Mutating an antibody Fv against a KH domain-containing protein

The target is a KH domain-containing protein from unclassified Candidatus Hadarchaeia.

Target sequence, possibly a single domain: MIALVVRRGEIRFAVGRGGKVVRALERRFQAKIRIVEEGTETRKLAQDLLTPAKLLGVNVLYAGGKKEYRVRVPHSHLKRLPASINGIQIVLAKLTNKNIKLAFE

Starting Fv, with each chain numbered sequentially: VH: QVQLKESGPGLVQPSQTLSLTCTVSGFSPTEYRDNWVRQATGRGLEWMGGVNSKGSTSYNSALKSRLTITRDTSKSQVFLKMHSLQSEDTATYYCARKDYGPDEDGVEEYAWGQGTTVTVSS VL: DIQMTQSPASLSASLGETVTIECRASEDIYNYLAWYQQKPGKSPQLLIYNAKDLLTGVPSRFSGSGSGTQYSLKINSLQSEDVASYFCQHQLLPPRTFGGGTKLELK

Predicted structure:
């Protein structure tokens, strides 16, 4: 998964008419591409990167003195993920600067 | 913290229905998953099924046809009902909870009950 | 269903030895793996979650490793209190099945 960060209000330029630009990029890079705006909060980013899978919520956990952000997804939606579990976790972690773990419920 | 206790009959006859209750006490957050696990004497653990805080259930495919898991959130209780008991169903039955904590400052907890022994014999 | 194969089924070792228990999943479980310790007559106790993360209060001589379908529990410098049965469990999706267990005994 590749996330392209754009300035606020500029998503339509990166997606293109009918999504043609983003689909051309996906074919070129052989990867799922998601366009996100800079400054977007964690919950919104999680929703955007998970679609068409649903976001149930985000929980903050303290385990061994470390914060972990549990991004909860219905367990029936594993096959709806737009990319691998690891790919989504890495991209979300880089975008949010948080320790991200998906959880399937 | 969270404590779980199983209760039910110790002895049941073949072909009858098993009914077990798991009573949960202590502070419990809004997001959790409760599970039933059994262990025959000297054998491994078998995950039977579970129910989450929203009422969604899941079952071991080998047990699904005769197993029902329900809950009563007002009493902090989870129930197991299993039909058509056989001698192979003789085991210690555990309930266990995975807590996810609240949306902020939660602590993940894994709690097991002490187990209840069920013997299926004529 | 994801099947968990655990080896060995039993293990004998001396105090101070390092032991390794293996757990194999029938498909990728993305490090959604737990390790449990069960002493005779007791309920299972969680040691490790997310394949590698020790639960608070677990001695540092326990460690988990692996990825994909292949995972290990290691006990460095075996102590007498480590005599128990050990189980892996995947925690990816229901049914969240257990491995067959490993009974660890002292020589």
């Amino acid at each position: 998964m590749i996330a392209l960060v754009v300035r606020r209000g500029e998503i339509r330029f990166a997606v293109g008419r009918g999504g043609k630009v983003v689909r051309a990029l996906e074919r070129r890079f052989q990867a799922k591409i998601r366009i996100v705006e800079e400054g977007t909060e964690t919950r919104k980013l999680a929703q955007d990167l998970l679609t068409p899978a649903k976001l149930l919520g985000v929980n903050v956990l303290y385990a061994g003195g470390k914060k972990e952000y549990r991004v909860r997804v219905p367990h029936s939606h594993l096959k709806r993920l737009p990319a691998s579990i690891n790919g989504i976790q890495i991209v979300l972690a880089k975008l949010t600067n948080k320790n991200i773990k998906l959880a399937f419920e | 913290q969270v404590q779980l206790k199983e209760s039910g009959p110790g002895l049941v006859q073949p072909s009858q229905t098993l009914s077990l209750t798991c009573t949960v006490s202590g502070f419990s957050p809004t997001e959790y998953r409760d599970n039933w696990v059994r262990q025959a004497t000297g054998r491994g653990l078998e995950w039977m099924g579970g129910v989450n805080s929203k009422g969604s259930t899941s079952y071991n495919s080998a047990l699904k046809s005769r197993l029902t898991i329900t809950r009563d959130t007002s009493k902090s209780q989870v129930f197991l009902k299993m039909h058509s008991l056989q001698s192979e169903d003789t085991a210690t039955y555990y309930c266990a909870r995975k807590d996810y904590g609240p949306d902020e400052d939660g602590v993940e907890e894994y709690a097991w009950g002490q187990g209840t022994t069920v013997t299926v014999s004529s | 269903d994801i099947q968990m194969t655990q080896s060995p089924a039993s293990l004998s070792a001396s105090l101070g030895e390092t032991v390794t228990i293996e757990c194999r999943a029938s498909e990728d479980i993305y490090n959604y793996l737990a390790w449990y310790q069960q002493k005779p007559g007791k309920s299972p106790q969680l040691l490790i979650y997310n394949a590698k993360d020790l639960l608070t209060g677990v001695p540092s001589r326990f460690s988990g490793s692996g990825s994909g379908t292949q995972y290990s529990l290691k006990i460095n410098s075996l102590q007498s209190e480590d005599v128990a049965s050990y189980f892996c469990q995947h925690q990816l999706l229901p049914p969240r099945t257990f491995g067959g267990g490993t009974k660890l005994e002292l020589k």

All structures and binding effects here are computational predictions, not experimental measurements.

1. Problem: Rate light-chain arginine 96 to tyrosine against the template, the best design so far: does it help, hurt or leave binding alone? Solution: It is predicted to hurt greatly. Arg96 hydrogen-bonds to the backbone of target Phe104, and with tyrosine the Fv cannot be placed reliably. A rigid ring probably cannot stand in for arginine's long, flexible donor. The starting design remains the template.

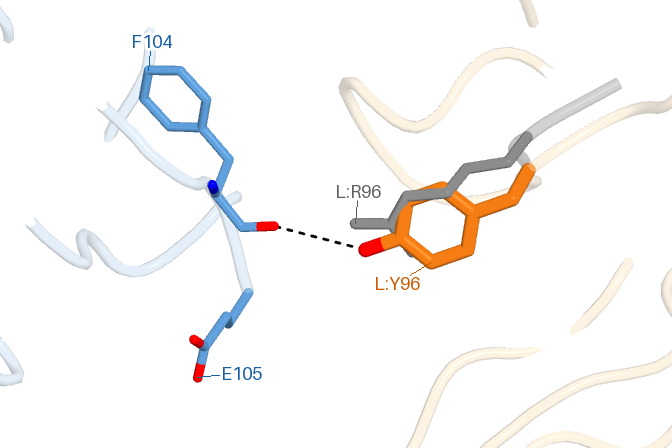
Light-chain arginine 96 to tyrosine beside target Phe104 and Glu105, with the old side chain gray, the new one orange and target residues blue. Throughout, dashed lines are the polar contacts of just the one model drawn; the text counts only contacts that most of the models share.

2. Problem: Is the light-chain leucine 92 to glutamate variant worse at binding than the template? Solution: Yes, it is predicted to be far worse. Leu92 rests against target Phe104, whereas the variant has no dependable binding pose. A charged carboxylate is likely a poor partner for that nonpolar ring.

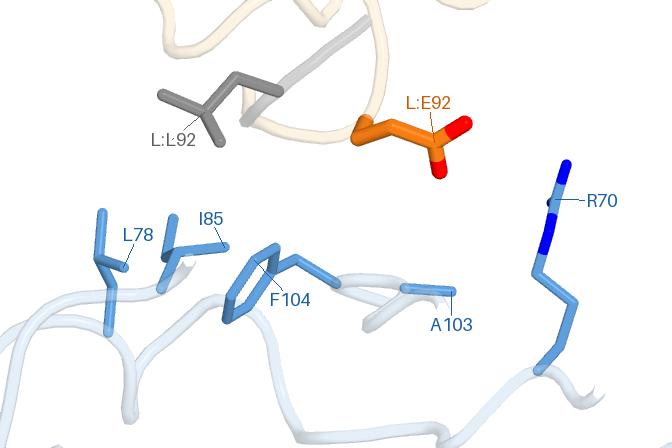
Light-chain leucine 92 to glutamate, overlaid on the template's pose, near target Leu78, Ile85 and Phe104.

3. Problem: Does heavy-chain proline 102 to valine raise, lower or preserve binding? Solution: It roughly preserves predicted binding, and the template stays. The backbone of Pro102 hydrogen-bonds to target Asn59, which valine only grazes. Neither that bond nor proline's rigid ring seems essential in this CDR-H3 position.

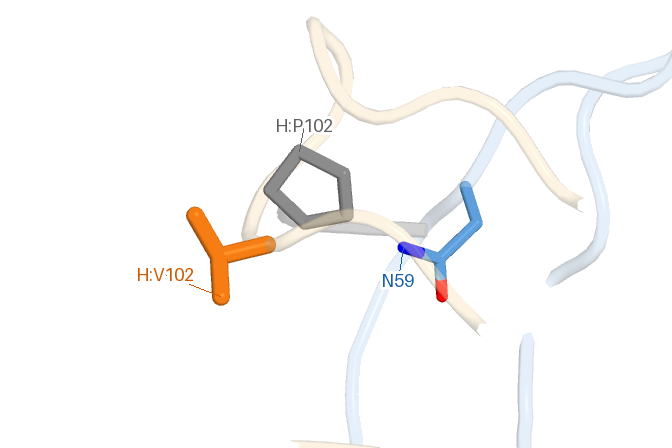
Heavy-chain proline 102 to valine near target Asn59, with the template overlaid on the new pose.

4. Problem: Judge light-chain tyrosine 32 to histidine: does binding drop? Solution: Yes, computed binding drops steeply. Tyr32 nestles against target Ile85, Lys101, Leu102 and Phe104, hydrogen-bonding to Gln89 and the Leu102 backbone. The histidine variant gives no trustworthy complex, perhaps because its smaller ring cannot supply the same combination of packing and polar reach.

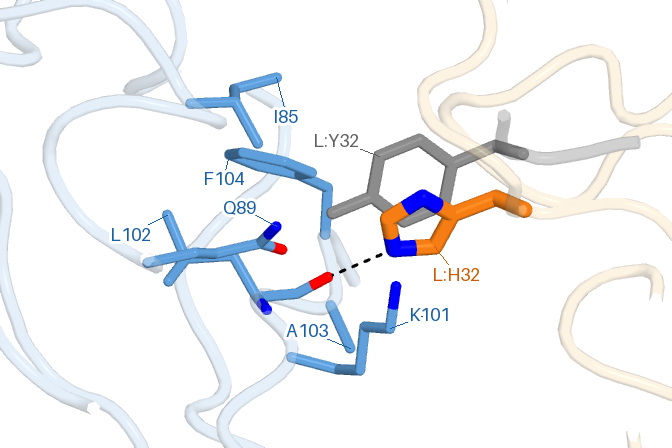
Light-chain tyrosine 32 to histidine among target Ile85, Gln89, Lys101, Leu102 and Phe104.

5. Problem: Rate heavy-chain glutamate 108 to glutamine: helpful, harmful or neutral? Solution: About neutral in the prediction, so it is not kept. Glutamine retains the packing against target Leu61 but gives up the salt bridge to target Arg70. With similar shape preserved, the charge appears dispensable.

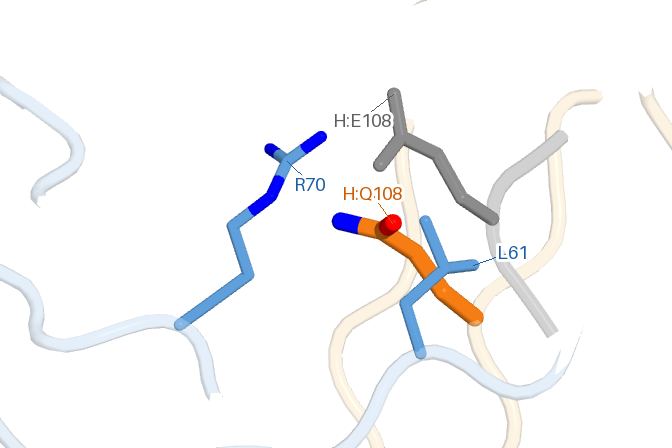
Heavy-chain glutamate 108 to glutamine beside target Leu61 and Arg70.

6. Problem: Is a variant with heavy-chain glycine 106 to aspartate and light-chain tyrosine 32 to leucine worse than the template? Solution: Yes, its modelled binding is much worse. In the template, Gly106 bonds backbone to backbone with target Val60, and Tyr32 covers the target's Ile85 and Phe104 patch. The variant's placement is uncertain. Leucine lacks tyrosine's ring and hydroxyl, a plausible cause, but the aspartate may also contribute.

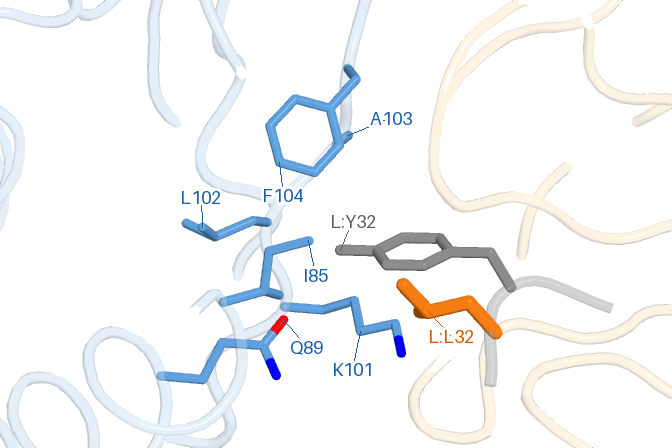
Light-chain tyrosine 32 to leucine, overlaid on the template's pose, near target Ile85, Gln89 and Phe104.

7. Problem: Do heavy-chain glycine 101 to threonine and light-chain arginine 96 to asparagine together raise, lower or preserve binding? Solution: They lower predicted binding. The Gly101 backbone bonds to target Asn59, and Arg96 to the target Phe104 backbone; the new contacts cannot be read reliably. Asparagine may be too short, or threonine may restrict the loop, and this variant cannot separate the two.

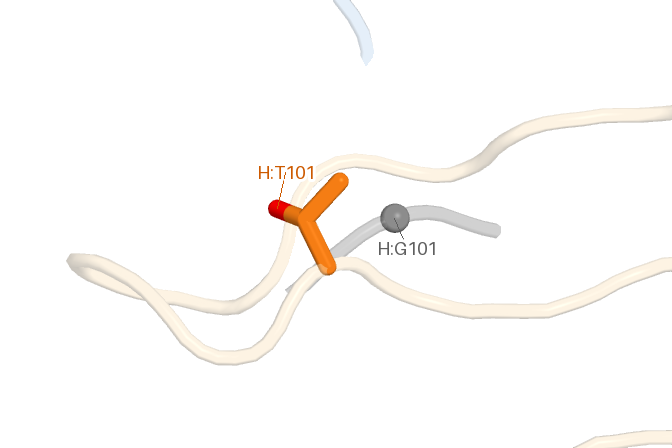
Heavy-chain glycine 101 to threonine, with no target residue near enough to draw.

8. Problem: Judge light-chain leucine 92 to glycine: does binding drop? Solution: Yes, it is predicted to drop sharply. Glycine removes the side chain that meets target Phe104, and no convincing pose emerges. Since glutamate also fares badly here, the loss of leucine's nonpolar bulk is the likelier common cause.

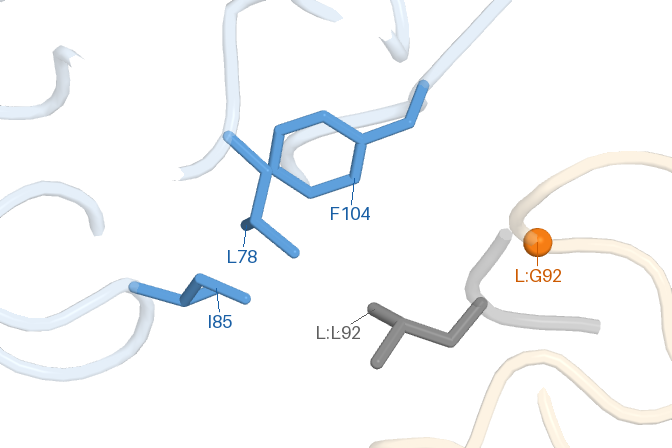
Light-chain leucine 92 to glycine near target Leu78, Ile85 and Phe104.

9. Problem: Rate heavy-chain glutamate 31 to leucine, glycine 106 to asparagine and valine 107 to threonine, with light-chain tyrosine 30 to valine: helpful, harmful or neutral? Solution: Roughly neutral as computed, leaving the template unchanged. On the heavy chain, Leu31 still lies against target Arg72 but without the salt bridge, and Asn106 loses the backbone bond to target Val60. Thr107 settles against target Tyr62, which valine only brushed. Light-chain Val30 keeps the contact with target Ile85. Gains and losses may cancel, or each may be small.

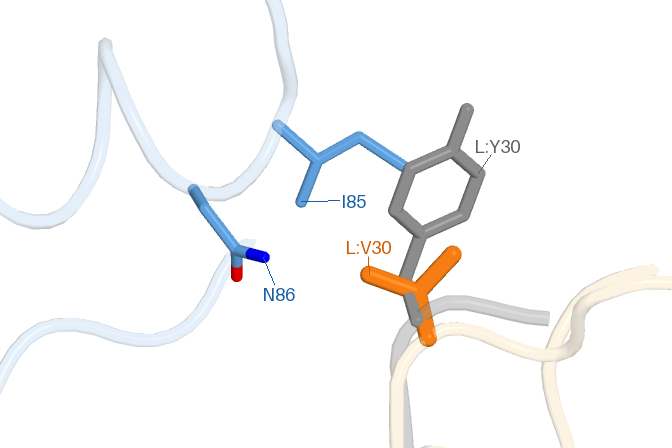
Light-chain tyrosine 30 to valine beside target Ile85 and Asn86.

10. Problem: Is the heavy-chain glutamate 104 to leucine variant worse at binding than the template? Solution: No, they are predicted to be comparable. Glu104 skims target Val60, while leucine leans on target Val58. That nonpolar pairing is chemically reasonable but brings no clear benefit, and it is not carried forward.

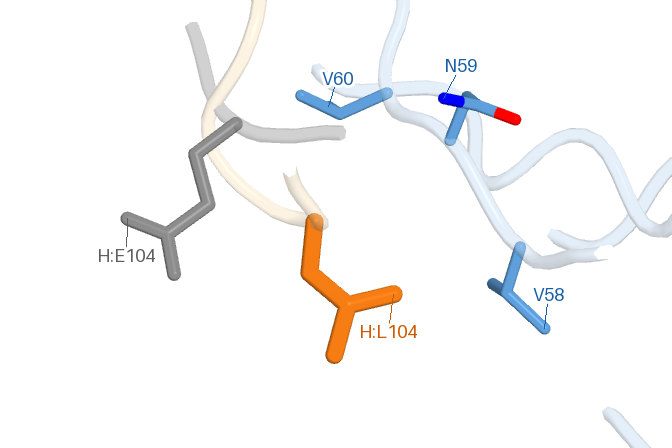
Heavy-chain glutamate 104 to leucine beside target Val58, Asn59 and Val60.

11. Problem: Do heavy-chain glutamate 31 to tyrosine, lysine 98 to alanine and aspartate 105 to tryptophan, with light-chain proline 94 to histidine, raise, lower or preserve binding? Solution: They greatly lower modelled binding. In the template, Glu31 pairs with target Arg72, Lys98 sits near the like-charged target Arg70, Asp105 grazes target Val60 and Tyr62, and Pro94 meets target His75. Any relief of repulsion from removing lysine is apparently outweighed, but without a reliable pose the cause stays unknown.

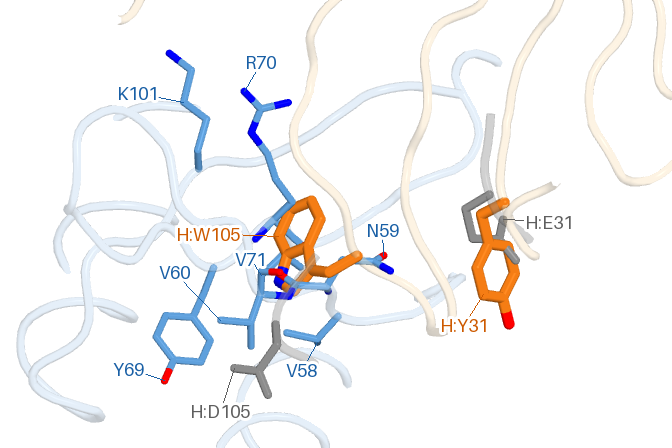
Heavy-chain aspartate 105 to tryptophan and glutamate 31 to tyrosine, overlaid on the template's pose, with target Val58, Val60 and Arg70.

12. Problem: Judge light-chain tyrosine 32 to phenylalanine with proline 94 to glycine: does binding drop? Solution: Yes, predicted binding falls a long way, and the complex is poorly defined. Phenylalanine lacks the hydroxyl for bonding to target Gln89 and Leu102, while glycine removes the ring that rests on target His75 and may loosen CDR-L3. Either loss could be responsible.

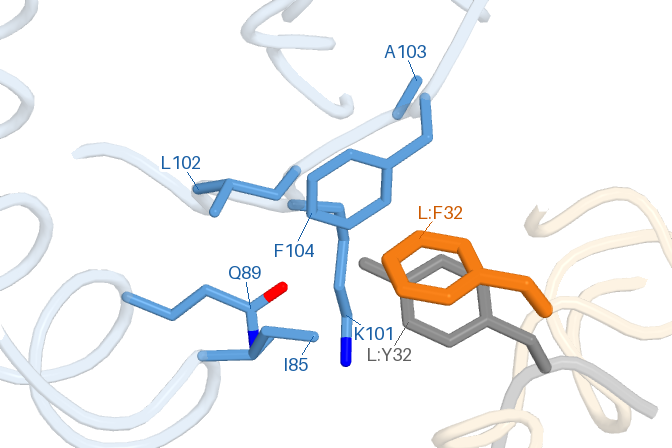
Light-chain tyrosine 32 to phenylalanine among target Ile85, Gln89, Leu102 and Phe104.

13. Problem: Rate heavy-chain asparagine 52 to arginine with valine 107 to tyrosine: helpful, harmful or neutral? Solution: Predicted to be helpful, and this variant becomes the template. Asn52 hardly reaches target Glu105, whereas arginine lies against it and bonds to its backbone. Val107 only brushes target Leu61 and Tyr62, whereas tyrosine packs against Val60 and Tyr62. Elsewhere, heavy-chain Lys98 gains a salt bridge to target Glu105, while heavy-chain Glu31 and Glu108 lose packing on target Arg72 and Leu61, respectively. Longer side chains seem to close gaps, though neither mutation can be credited alone.

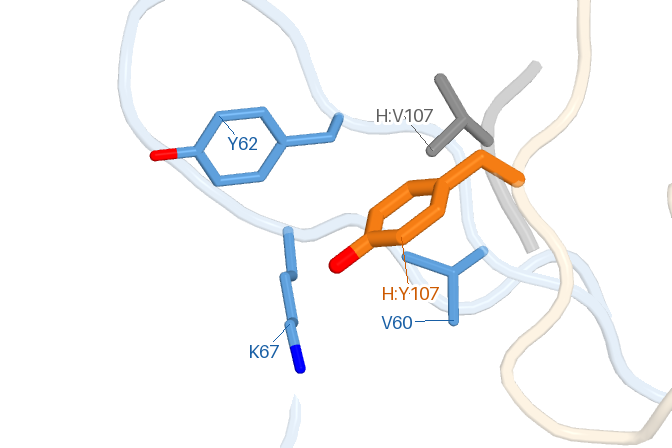
Heavy-chain valine 107 to tyrosine near target Val60, Tyr62 and Lys67, with the earlier binder overlaid on the new pose.

14. Problem: Is the light-chain leucine 55 to methionine variant worse at binding than the template? Solution: No, it is predicted to be better, and Met55 joins the template. Both residues make only glancing contact with target Ala63 and Gly64, and the salt bridge from heavy-chain Lys98 to target Glu105 disappears. The contacts do not explain this gain.

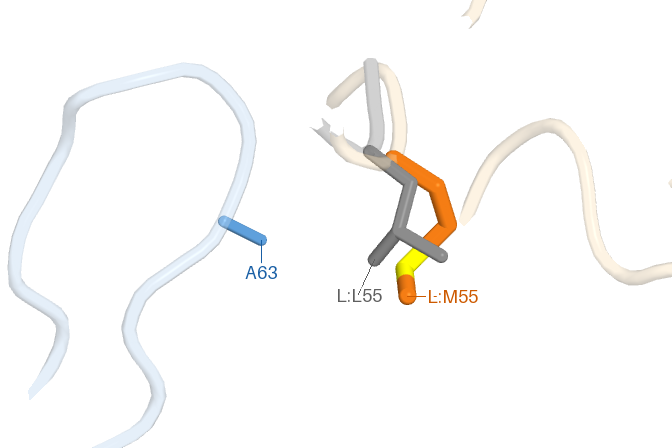
Light-chain leucine 55 to methionine beside target Ala63.

15. Problem: Does light-chain arginine 96 to leucine raise, lower or preserve binding? Solution: It lowers computed binding, so arginine stays. Leucine's side chain cannot bond to the target Phe104 backbone and finds no lasting contact. Heavy-chain Lys98 regains its bridge to target Glu105, but heavy-chain Glu108 now sits near that same acid, and light-chain Asp53 loses a bridge to target Lys66. As with tyrosine and asparagine, arginine's reach and charge seem to be missed.

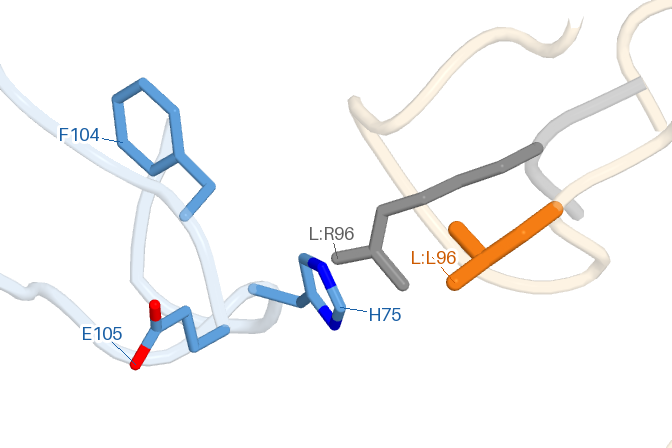
Light-chain arginine 96 to leucine near target His75, Phe104 and Glu105.

16. Problem: Judge light-chain tyrosine 30 to asparagine with leucine 93 to tyrosine: does binding drop? Solution: Yes, it is expected to drop, and neither is kept. Asn30 still meets target Ile85, and Tyr93 keeps target His75 and Leu78 but loses Phe104. Target Glu105 gains salt bridges from heavy-chain Arg33 and Arg52 while losing its packing and hydrogen bond with heavy-chain Tyr100. The lost contacts may outweigh the new charge pairs, though neither mutation is isolated.

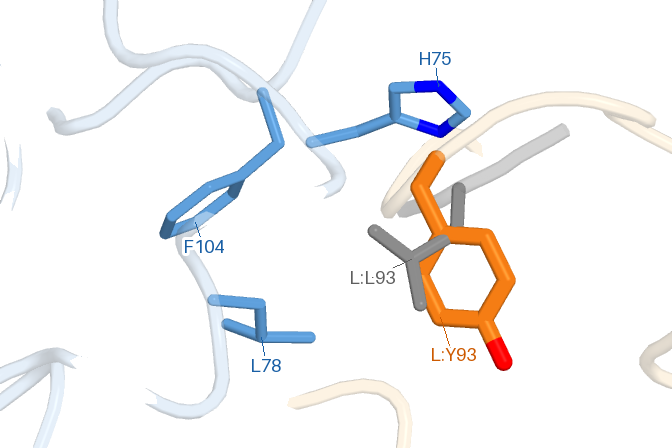
Light-chain leucine 93 to tyrosine beside target His75, Leu78 and Phe104.

17. Problem: Rate light-chain asparagine 31 to tyrosine with tyrosine 32 to tryptophan: helpful, harmful or neutral? Solution: Very harmful to predicted binding. Asn31 only skims target Lys101, while Tyr32 both packs and hydrogen-bonds around target Leu102. The variant cannot be positioned with confidence. Two enlarged neighbours may crowd this patch, and tryptophan also lacks the hydroxyl.

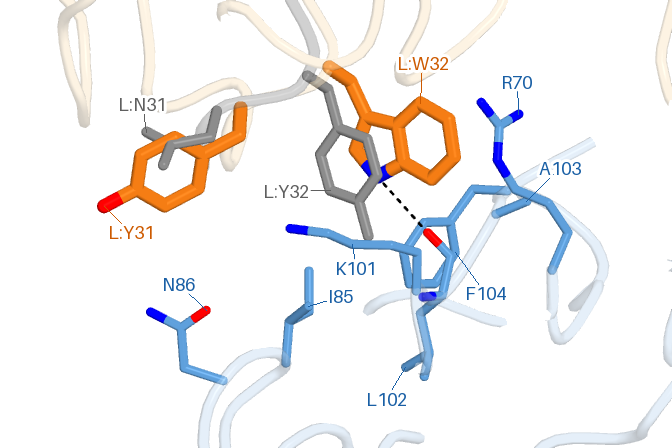
Light-chain tyrosine 32 to tryptophan and asparagine 31 to tyrosine near target Ile85, Lys101, Leu102 and Phe104.

18. Problem: Do heavy-chain glutamate 31 to aspartate, aspartate 103 to serine and glutamate 109 to glutamine, with light-chain leucine 93 to valine, raise, lower or preserve binding? Solution: They raise predicted binding, and all enter the template. Asp31 keeps the salt bridge to target Arg72. Ser103 trades a bridge to target Arg43 and contacts with target Val58 for a backbone bond to target Asn59. Neither residue at heavy-chain 109 touches the target steadily. Val93 gives up target Leu78 but holds His75 and Phe104, and heavy-chain Arg33 and Lys98 gain bridges to target Glu105. A less acidic CDR-H3 might favor those pairings, but the mutations' shares cannot be separated.

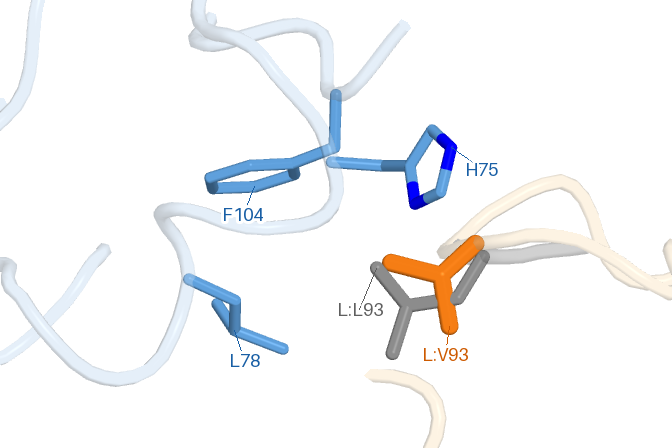
Light-chain leucine 93 to valine beside target His75, Leu78 and Phe104.

The best design carries heavy-chain Asp31, Arg52, Ser103, Tyr107 and Gln109 with light-chain Met55 and Val93. It is predicted to bind far better than the start, with moderate confidence in its modelled interface.

Final sequence: VH: QVQLKESGPGLVQPSQTLSLTCTVSGFSPTDYRDNWVRQATGRGLEWMGGVRSKGSTSYNSALKSRLTITRDTSKSQVFLKMHSLQSEDTATYYCARKDYGPSEDGYEQYAWGQGTTVTVSS VL: DIQMTQSPASLSASLGETVTIECRASEDIYNYLAWYQQKPGKSPQLLIYNAKDLMTGVPSRFSGSGSGTQYSLKINSLQSEDVASYFCQHQLVPPRTFGGGTKLELK

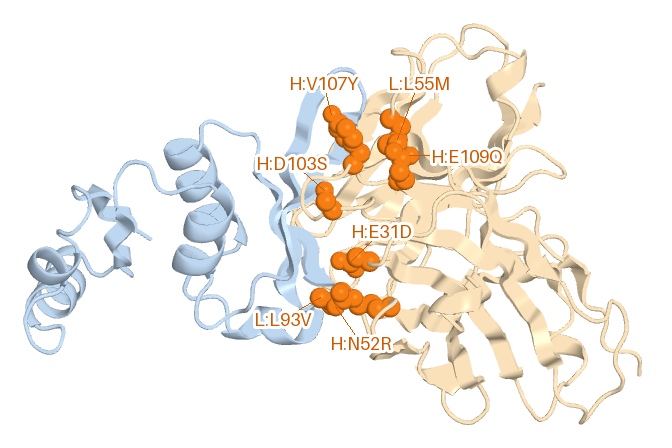
The whole final complex, with the target pale blue, the binder pale orange and side chains that differ from the start as orange spheres.

The predictions favor a light chain fitted closely around target Phe104. That means tyrosine at 32 for packing and hydrogen bonds, leucine's nonpolar bulk at 92, and arginine at 96 to reach the target backbone. Leucine or valine at light-chain 93 maintains contact with the same ring, and methionine is favored at light-chain 55 for unclear reasons.

On the heavy chain, they favor Arg52 together with Tyr107, whose ring covers target Val60 and Tyr62. The best model also has CDR-H3 backbone bonds along target Asn59 and Val60, basic side chains at heavy-chain 33 and 98 facing target Glu105, and acids at heavy-chain 31, 104 and 108 facing target arginines, though those acids appear replaceable in the starting design. The predictions argue against charging or removing the light-chain Leu92 side chain and against replacing light-chain Tyr32 or Arg96, while leaving more room for change in CDR-H3.